The target was an archaeal ester cyclase, or possibly one domain of it. Its site spanned helices bearing both acidic and basic side chains, strands rich in arginine, and neighbouring loops.

Target sequence: MAHTPSESERLARDYLESVWNQRGYAEIPSLVSASFVMYDPTAPAGDVSGPRGEVHGPDGLETFVRGVVAGFPDFHVTVRRMLSDGDVVMYDGRLRLTHEGTFFGIPPTGRRVEVRYMGQIEVADGAIEEHRVYPPVLEIAEQLGLTSLAVVPYLPRLTWGLLTRRR

Starting antibody Fv: VH: QVQLQQSGPGLVKPSGTLSLTCAVSGASIDDFYIWSWVRQSPGRGLEWIGGILDDGTAYYSPSLKSRVTMSVDQPKNQFSLHLTSVTAADTAVYYCARLDFSSSYWGQGTLVTVSS VL: DIQLTQSPSSLSVSVGDRVTITCRASQAIRKFLAWYQQKPGKAPKLLLYAASSLQSGVPSRFSGSGSGTDFTLTISSLQPEDFATYYCQHNSYESFFGGGTKVEIK

Predicted complex (target, then binder):
Amino acid sequence: MAHTPSESERLARDYLESVWNQRGYAEIPSLVSASFVMYDPTAPAGDVSGPRGEVHGPDGLETFVRGVVAGFPDFHVTVRRMLSDGDVVMYDGRLRLTHEGTFFGIPPTGRRVEVRYMGQIEVADGAIEEHRVYPPVLEIAEQLGLTSLAVVPYLPRLTWGLLTRRR
Amino acid sequence: QVQLQQSGPGLVKPSGTLSLTCAVSGASIDDFYIWSWVRQSPGRGLEWIGGILDDGTAYYSPSLKSRVTMSVDQPKNQFSLHLTSVTAADTAVYYCARLDFSSSYWGQGTLVTVSS
Amino acid sequence: DIQLTQSPSSLSVSVGDRVTITCRASQAIRKFLAWYQQKPGKAPKLLLYAASSLQSGVPSRFSGSGSGTDFTLTISSLQPEDFATYYCQHNSYESFFGGGTKVEIK
Repeated sequence: MAHTPSESERLARDYLESVWNQRGYAEIPSLVSASFVMYDPTAPAGDVSGPRGEVHGPDGLETFVRGVVAGFPDFHVTVRRMLSDGDVVMYDGRLRLTHEGTFFGIPPTGRRVEVRYMGQIEVADGAIEEHRVYPPVLEIAEQLGLTSLAVVPYLPRLTWGLLTRRR
Repeated sequence: QVQLQQSGPGLVKPSGTLSLTCAVSGASIDDFYIWSWVRQSPGRGLEWIGGILDDGTAYYSPSLKSRVTMSVDQPKNQFSLHLTSVTAADTAVYYCARLDFSSSYWGQGTLVTVSS
Repeated sequence: DIQLTQSPSSLSVSVGDRVTITCRASQAIRKFLAWYQQKPGKAPKLLLYAASSLQSGVPSRFSGSGSGTDFTLTISSLQPEDFATYYCQHNSYESFFGGGTKVEIK
């Protein structure tokens, strides 16, 4: 089917390429809003970036992208299809990365990862206001050789963490 | 390496349909790239015609979109161009290409002449 | 739709000359501007992407600048193999080419 990209789709594509693929940190303030929020389940809590799973503002985004690239220097997102309704953009793509550095405290495994993922981007006043990603965290952990970590999201919420904390 | 091999007739009659096919090797058509057609005539330089994704989603040049269709044949790892109602103005060298942000791959080019 | 306007349409120059070609986009395209070189009978060859990033294997005498709407390709000292036609290109989902600049021997 023929498709004519919207202005929001073009901005979303520009943002993903400039920031995530080209490491264009200087471009971030012109691409995302001051109130920008990214929702990514792999995002750690941080003084600049915000609570766990969230990345706030241009400075939070830069900090997060630098952390991802430090762990995965060859990080690359390939955007496939984008569709939009008004200022809401939905897309799918592929992540390619090799764990050659420390990723938020996780020592390098040397393993390659290639997975498909989906995301959503909202635009306001010509800038990215919100970015949600849905990465297949279990599949990524398996490809990294961290299959015991497949249950790690449950360990802090299950009995082990509670039993040992005395709280 | 990615290689693009073109095929199709080099002579088309006025008001007929121009049809070209591009065979891809060294990569899969399913690799999330836009597979494009570009043409070049002496008076117009390089002109992007359109591009297509592996799922059939197509992007057409506004000036040509009423006459152009593209298709993907995933089993054969090929994509194709059809341009209808051709005139002498459509005489050009036609290229298939993959035009990435930081790289490009081009077919060998096919001179298509529109003539009686 | 984005229109790319190149200037000049042709140049007559000598080996060793500094060559400057400009490209103007009808609306802002940030740094999403590439430069191609094409010799007769051959497909275009990518020289620069992202306005100023050199493609692998491209000599350092080629450079690019610009952001937004105004972009420049510069050849610092023209060599015999640089006589060719040069195109600017904007690439997104859609791709648009400038009209070309033919660089000829004087």

Binder residues are marked HC (heavy chain) or LC (light chain) and numbered sequentially along each chain; unmarked residues belong to the target. All structures and outcomes described here were model predictions, not experimental results. Each trial altered the best design so far, called the incumbent.

In the first trial, following the substitution of asparagine in place of LC Ser92, the target was predicted to be bound better than by the starting design. The serine, in CDR-L3, had only grazed Arg13. The longer amide side chain lay against Arg10, and the residue formed backbone-mediated hydrogen bonds with it, plausibly tying the loop to the helix. This variant became the incumbent.

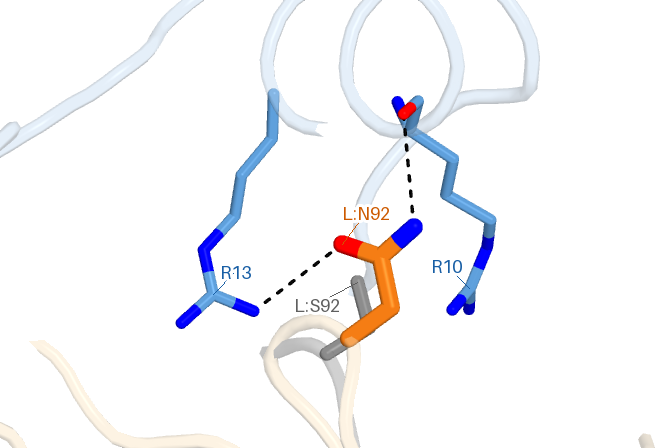
Asparagine (orange) in place of LC Ser92 (gray), with target Arg10 and Arg13 (blue). Here and below, any dashes link polar atoms that lie close in one sampled model; the text goes by what most predictions agree on, which may be fewer bonds.

Against the target, the form with asparagine in place of HC Phe32 was computed to perform better than the incumbent. The CDR-H1 ring had rested on Arg80, Gly93, Arg94 and Arg116, whereas asparagine met His76 and hydrogen-bonded to Thr78. The pose shifted, giving up salt bridges to Arg80 and Arg94 while the loop's backbone gained hydrogen bonds to Arg96. A small polar residue apparently allowed a better seating on the strands, and it was kept.

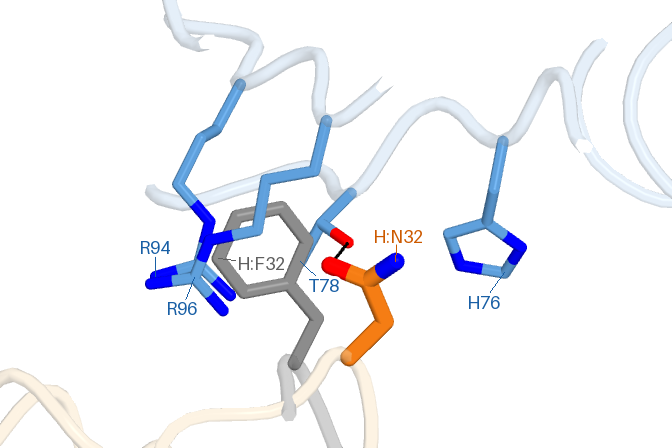
Asparagine in place of HC Phe32, the old binder overlaid on the new pose, with target His76, Thr78, Arg94 and Arg96.

The variant with glutamate in place of HC Asn32 and serine in place of LC Asn92 was expected to associate far less readily than the incumbent. In a shifted pose, glutamate paired with Arg94, but the CDR-H1 backbone bonds to Arg96 disappeared. Serine gave up the hydrogen bond that LC Asn92 had by then formed with Asp14. Either substitution could have been responsible, and both asparagines stayed.

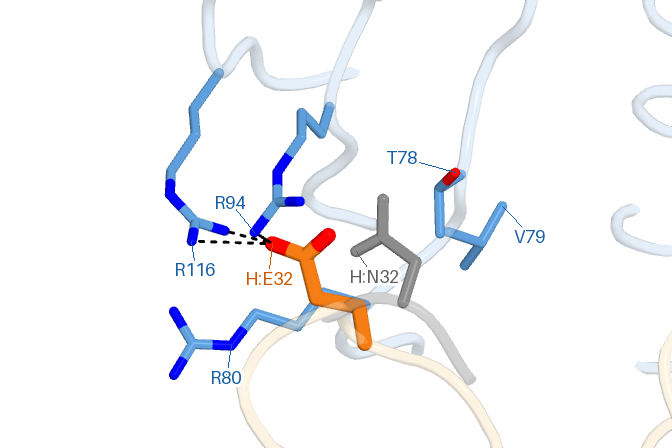
Glutamate in place of HC Asn32, the old binder overlaid on the new pose, with target Thr78, Arg80, Arg94 and Arg116.

Introduced into the incumbent, lysine in place of LC Tyr93 produced a large loss in predicted binding. This CDR-L3 tyrosine had covered Arg13 and Val79 and hydrogen-bonded to the Val79 backbone. The variant could not be placed reliably, so repulsion between lysine and Arg13 remained a conjecture.

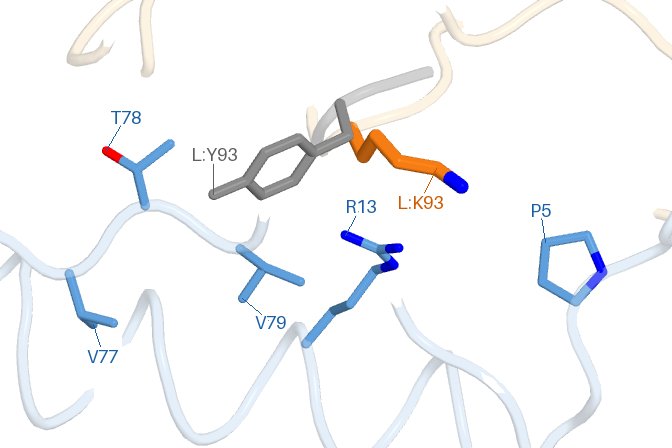
Lysine in place of LC Tyr93, with target Pro5, Arg13 and Val79.

When the binder took on asparagine in place of HC Tyr59, its modelled engagement was impaired. The tyrosine had reached from CDR-H2 to hydrogen-bond with the backbone of Val79 and Arg80. Asparagine, probably too short, found no lasting partner, and LC Tyr93 also lost its bond to Val79. The incumbent stood.

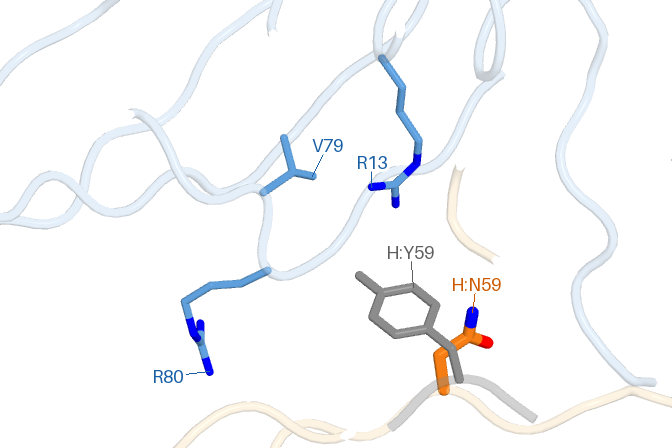
Asparagine in place of HC Tyr59, with target Arg13, Val79 and Arg80.

With isoleucine in place of LC Phe32, the target was predicted to be bound about as well as by the incumbent. The CDR-L1 ring had spanned Asp14 and Glu17, while isoleucine reached only Asp14. The pose moved, and a salt bridge from HC Asp31 to Arg94 may have helped offset lost bonds to Arg96. Phenylalanine was retained.

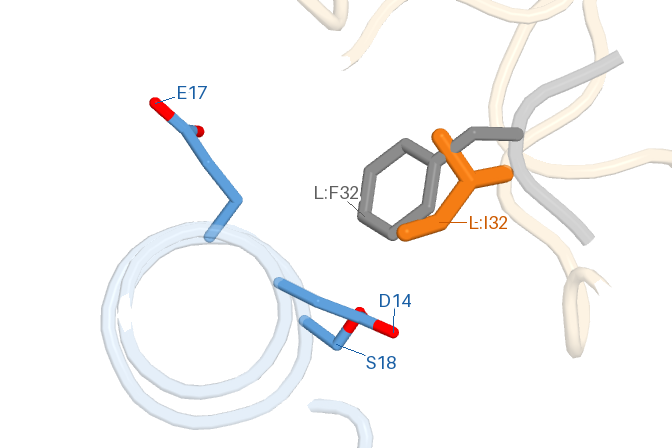
Isoleucine in place of LC Phe32, with target Asp14, Glu17 and Ser18.

The form with lysine in place of HC Phe101 performed on a par with the incumbent in the predictions. This CDR-H3 position exchanged contact with Gln22 for contact with Glu17, although the opposite charges formed no salt bridge. The ring seemed dispensable, but lysine offered no advantage and was not adopted.

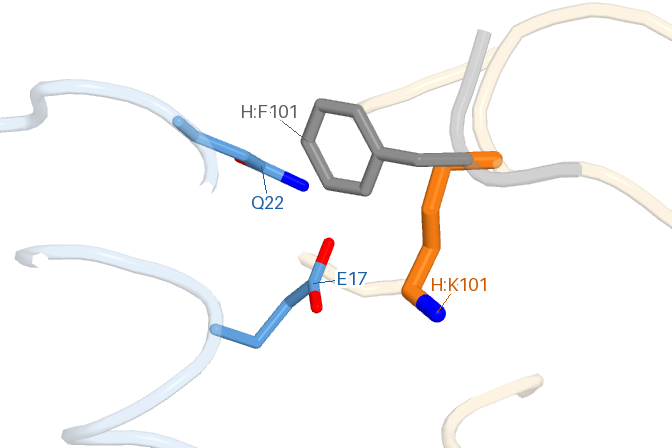
Lysine in place of HC Phe101, with target Glu17 and Gln22.

The variant carrying leucine in place of HC Asp30 and glutamine in place of HC Asn32 was computed to associate less readily than the incumbent. Glutamine preserved the hydrogen bond to Thr78, but leucine merely brushed Arg94, and both CDR-H1 backbone bonds to Arg96 were lost. That loss may have mattered, though the trial did not separate the two substitutions. Neither was kept.

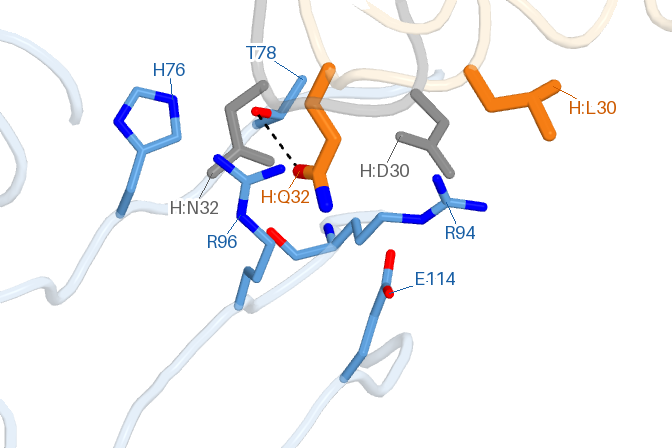
Leucine in place of HC Asp30 and glutamine in place of HC Asn32, with target His76, Thr78, Arg94 and Arg96.

Introduced into the incumbent, arginine in place of HC Asp30 produced a gain in predicted binding. It kept this position's backbone bond to Arg96 and added a salt bridge to Glu114, while LC Glu94 gained one to Arg10. These pairings apparently outweighed both the nearby positive charge of Arg96 and the loss of the backbone bond from HC Asp31. The arginine was carried forward.

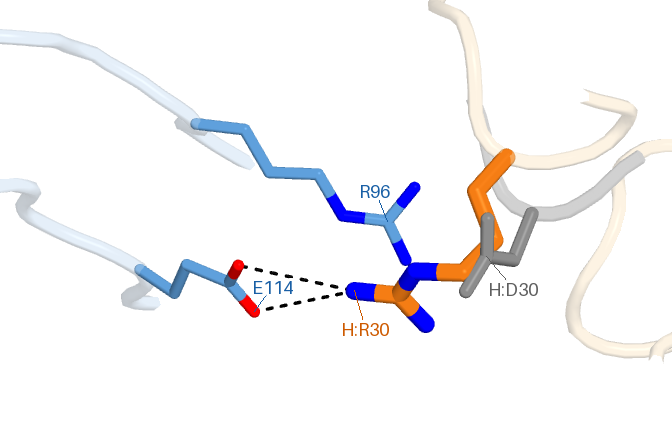
Arginine in place of HC Asp30, with target Arg96 and Glu114.

When the binder took on glutamate in place of HC Asn32 and glycine in place of HC Asp54, its expected engagement was greatly impaired. The CDR-H2 aspartate had formed salt bridges with Arg94 and Arg96, which glycine could not replace. Glutamate paired with Arg94 and Arg116, but the pose shifted and HC Arg30 lost its hold on Arg96 and Glu114. The new salt bridges evidently did not compensate, and the pair was discarded.

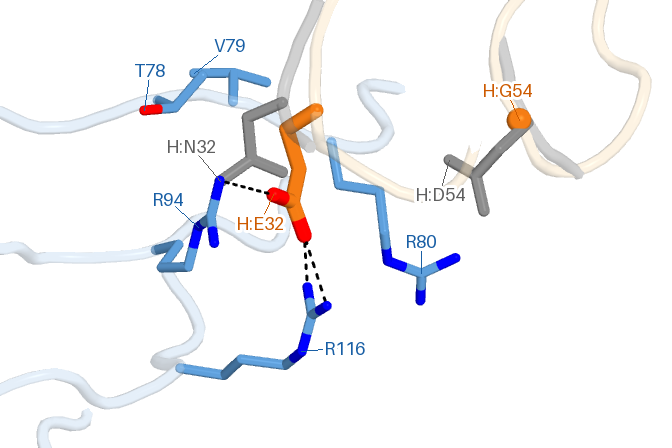
Glutamate in place of HC Asn32 and glycine in place of HC Asp54, the old binder overlaid on the new pose, with target Arg80, Arg94 and Arg116.

Following the substitution of asparagine in place of LC Tyr93, the target was predicted to be bound far worse than by the incumbent. Asparagine hydrogen-bonded to Arg13 and the Val79 backbone but lacked the ring's packing, and LC Asn92 lost its bond to Asp14. Together with the lysine result, this suggested that the position needed a broad aromatic surface. Tyrosine remained.

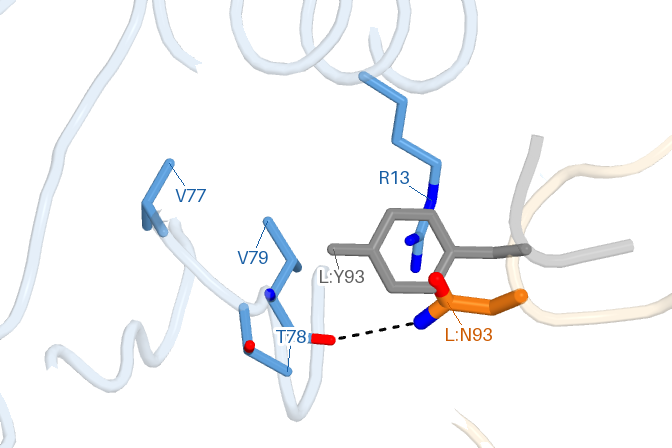
Asparagine in place of LC Tyr93, with target Arg13 and Val79.

Against the target, the form with serine in place of HC Asp54 was computed to perform far worse than the incumbent. No dependable pose emerged, but a neutral hydroxyl would presumably be a poor substitute for a carboxylate shared between Arg94 and Arg96. This trial isolated the value of the aspartate, which stayed.

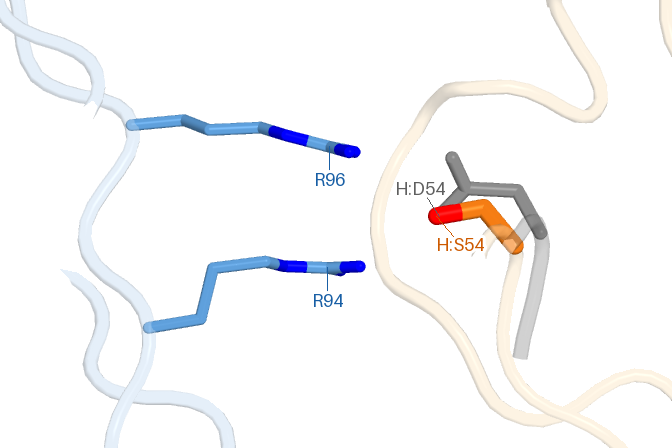
Serine in place of HC Asp54, the variant overlaid on the earlier pose, with target Arg94 and Arg96.

The variant with arginine in place of HC Tyr59 was expected to associate less readily than the incumbent. Arginine bonded to the backbone of His3 instead of Val79 and Arg80, and LC Arg30 lost a salt bridge to Asp14. A flexible cation may have been ill suited to this basic surface, and it was set aside.

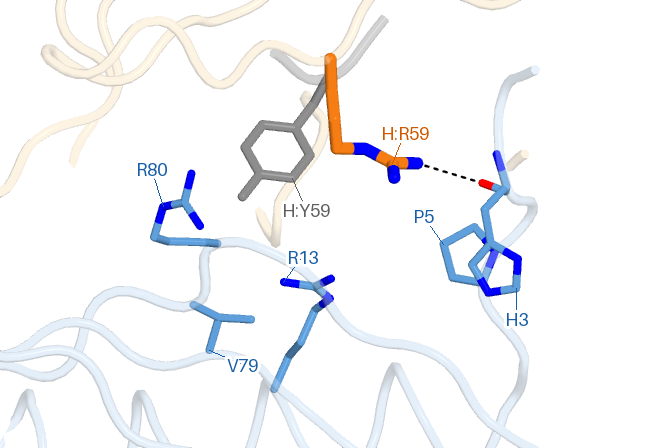
Arginine in place of HC Tyr59, with target His3, Arg13, Val79 and Arg80.

Introduced together, isoleucine in place of HC Thr57 and phenylalanine in place of HC Tyr59 produced a gain in predicted binding over the incumbent. Isoleucine still lay against Arg80, without threonine's hydrogen bond. Phenylalanine lost tyrosine's bonds to the target backbone and only skimmed Arg13, Val79 and Arg80. The contacts did not explain the gain, although two fewer hydroxyls may have lowered the cost of shedding water. Both were kept, and neither could be credited alone.

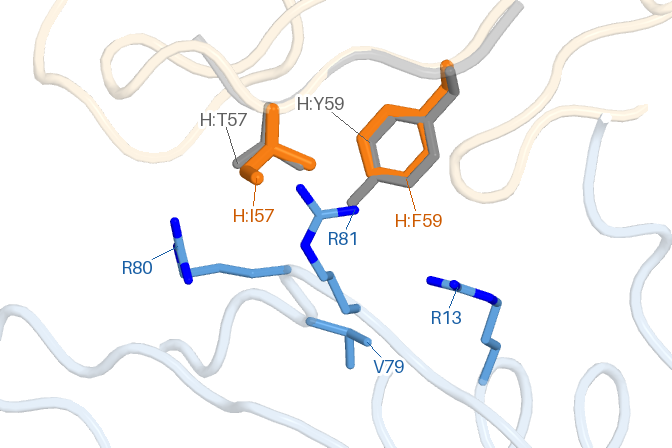
Isoleucine in place of HC Thr57 and phenylalanine in place of HC Tyr59, with target Arg13, Val79, Arg80 and Arg81.

This design was the best overall and was predicted to bind far better than the start. It had acquired HC Arg30, HC Asn32, HC Ile57, HC Phe59 and LC Asn92.

Final sequence: VH: QVQLQQSGPGLVKPSGTLSLTCAVSGASIRDNYIWSWVRQSPGRGLEWIGGILDDGIAFYSPSLKSRVTMSVDQPKNQFSLHLTSVTAADTAVYYCARLDFSSSYWGQGTLVTVSS VL: DIQLTQSPSSLSVSVGDRVTITCRASQAIRKFLAWYQQKPGKAPKLLLYAASSLQSGVPSRFSGSGSGTDFTLTISSLQPEDFATYYCQHNNYESFFGGGTKVEIK

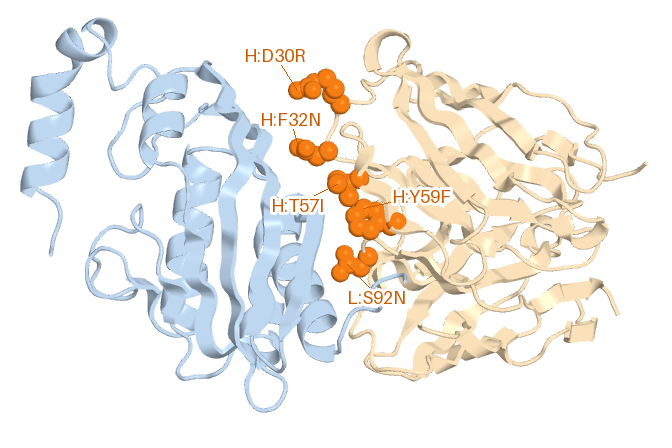
The final complex, with the target pale blue, the binder pale orange and the substituted side chains as orange spheres.

The predictions favored two anchors: an acidic side chain at HC 54, facing Arg94 and Arg96, and tyrosine at LC 93, lying across Arg13 and Val79. Around these they favored small neutral amides at HC 32 and LC 92, a long cation at HC 30 to reach Glu114, and isoleucine at HC 57 combined with phenylalanine at HC 59. LC 32 and HC 101 each tolerated the one replacement tried. The predictions argued against removing the HC 54 charge, exchanging the rings at LC 93 or HC 59 for short polar or basic side chains, and, less certainly because it was never tried alone, lengthening HC Asn32 to glutamate or glutamine.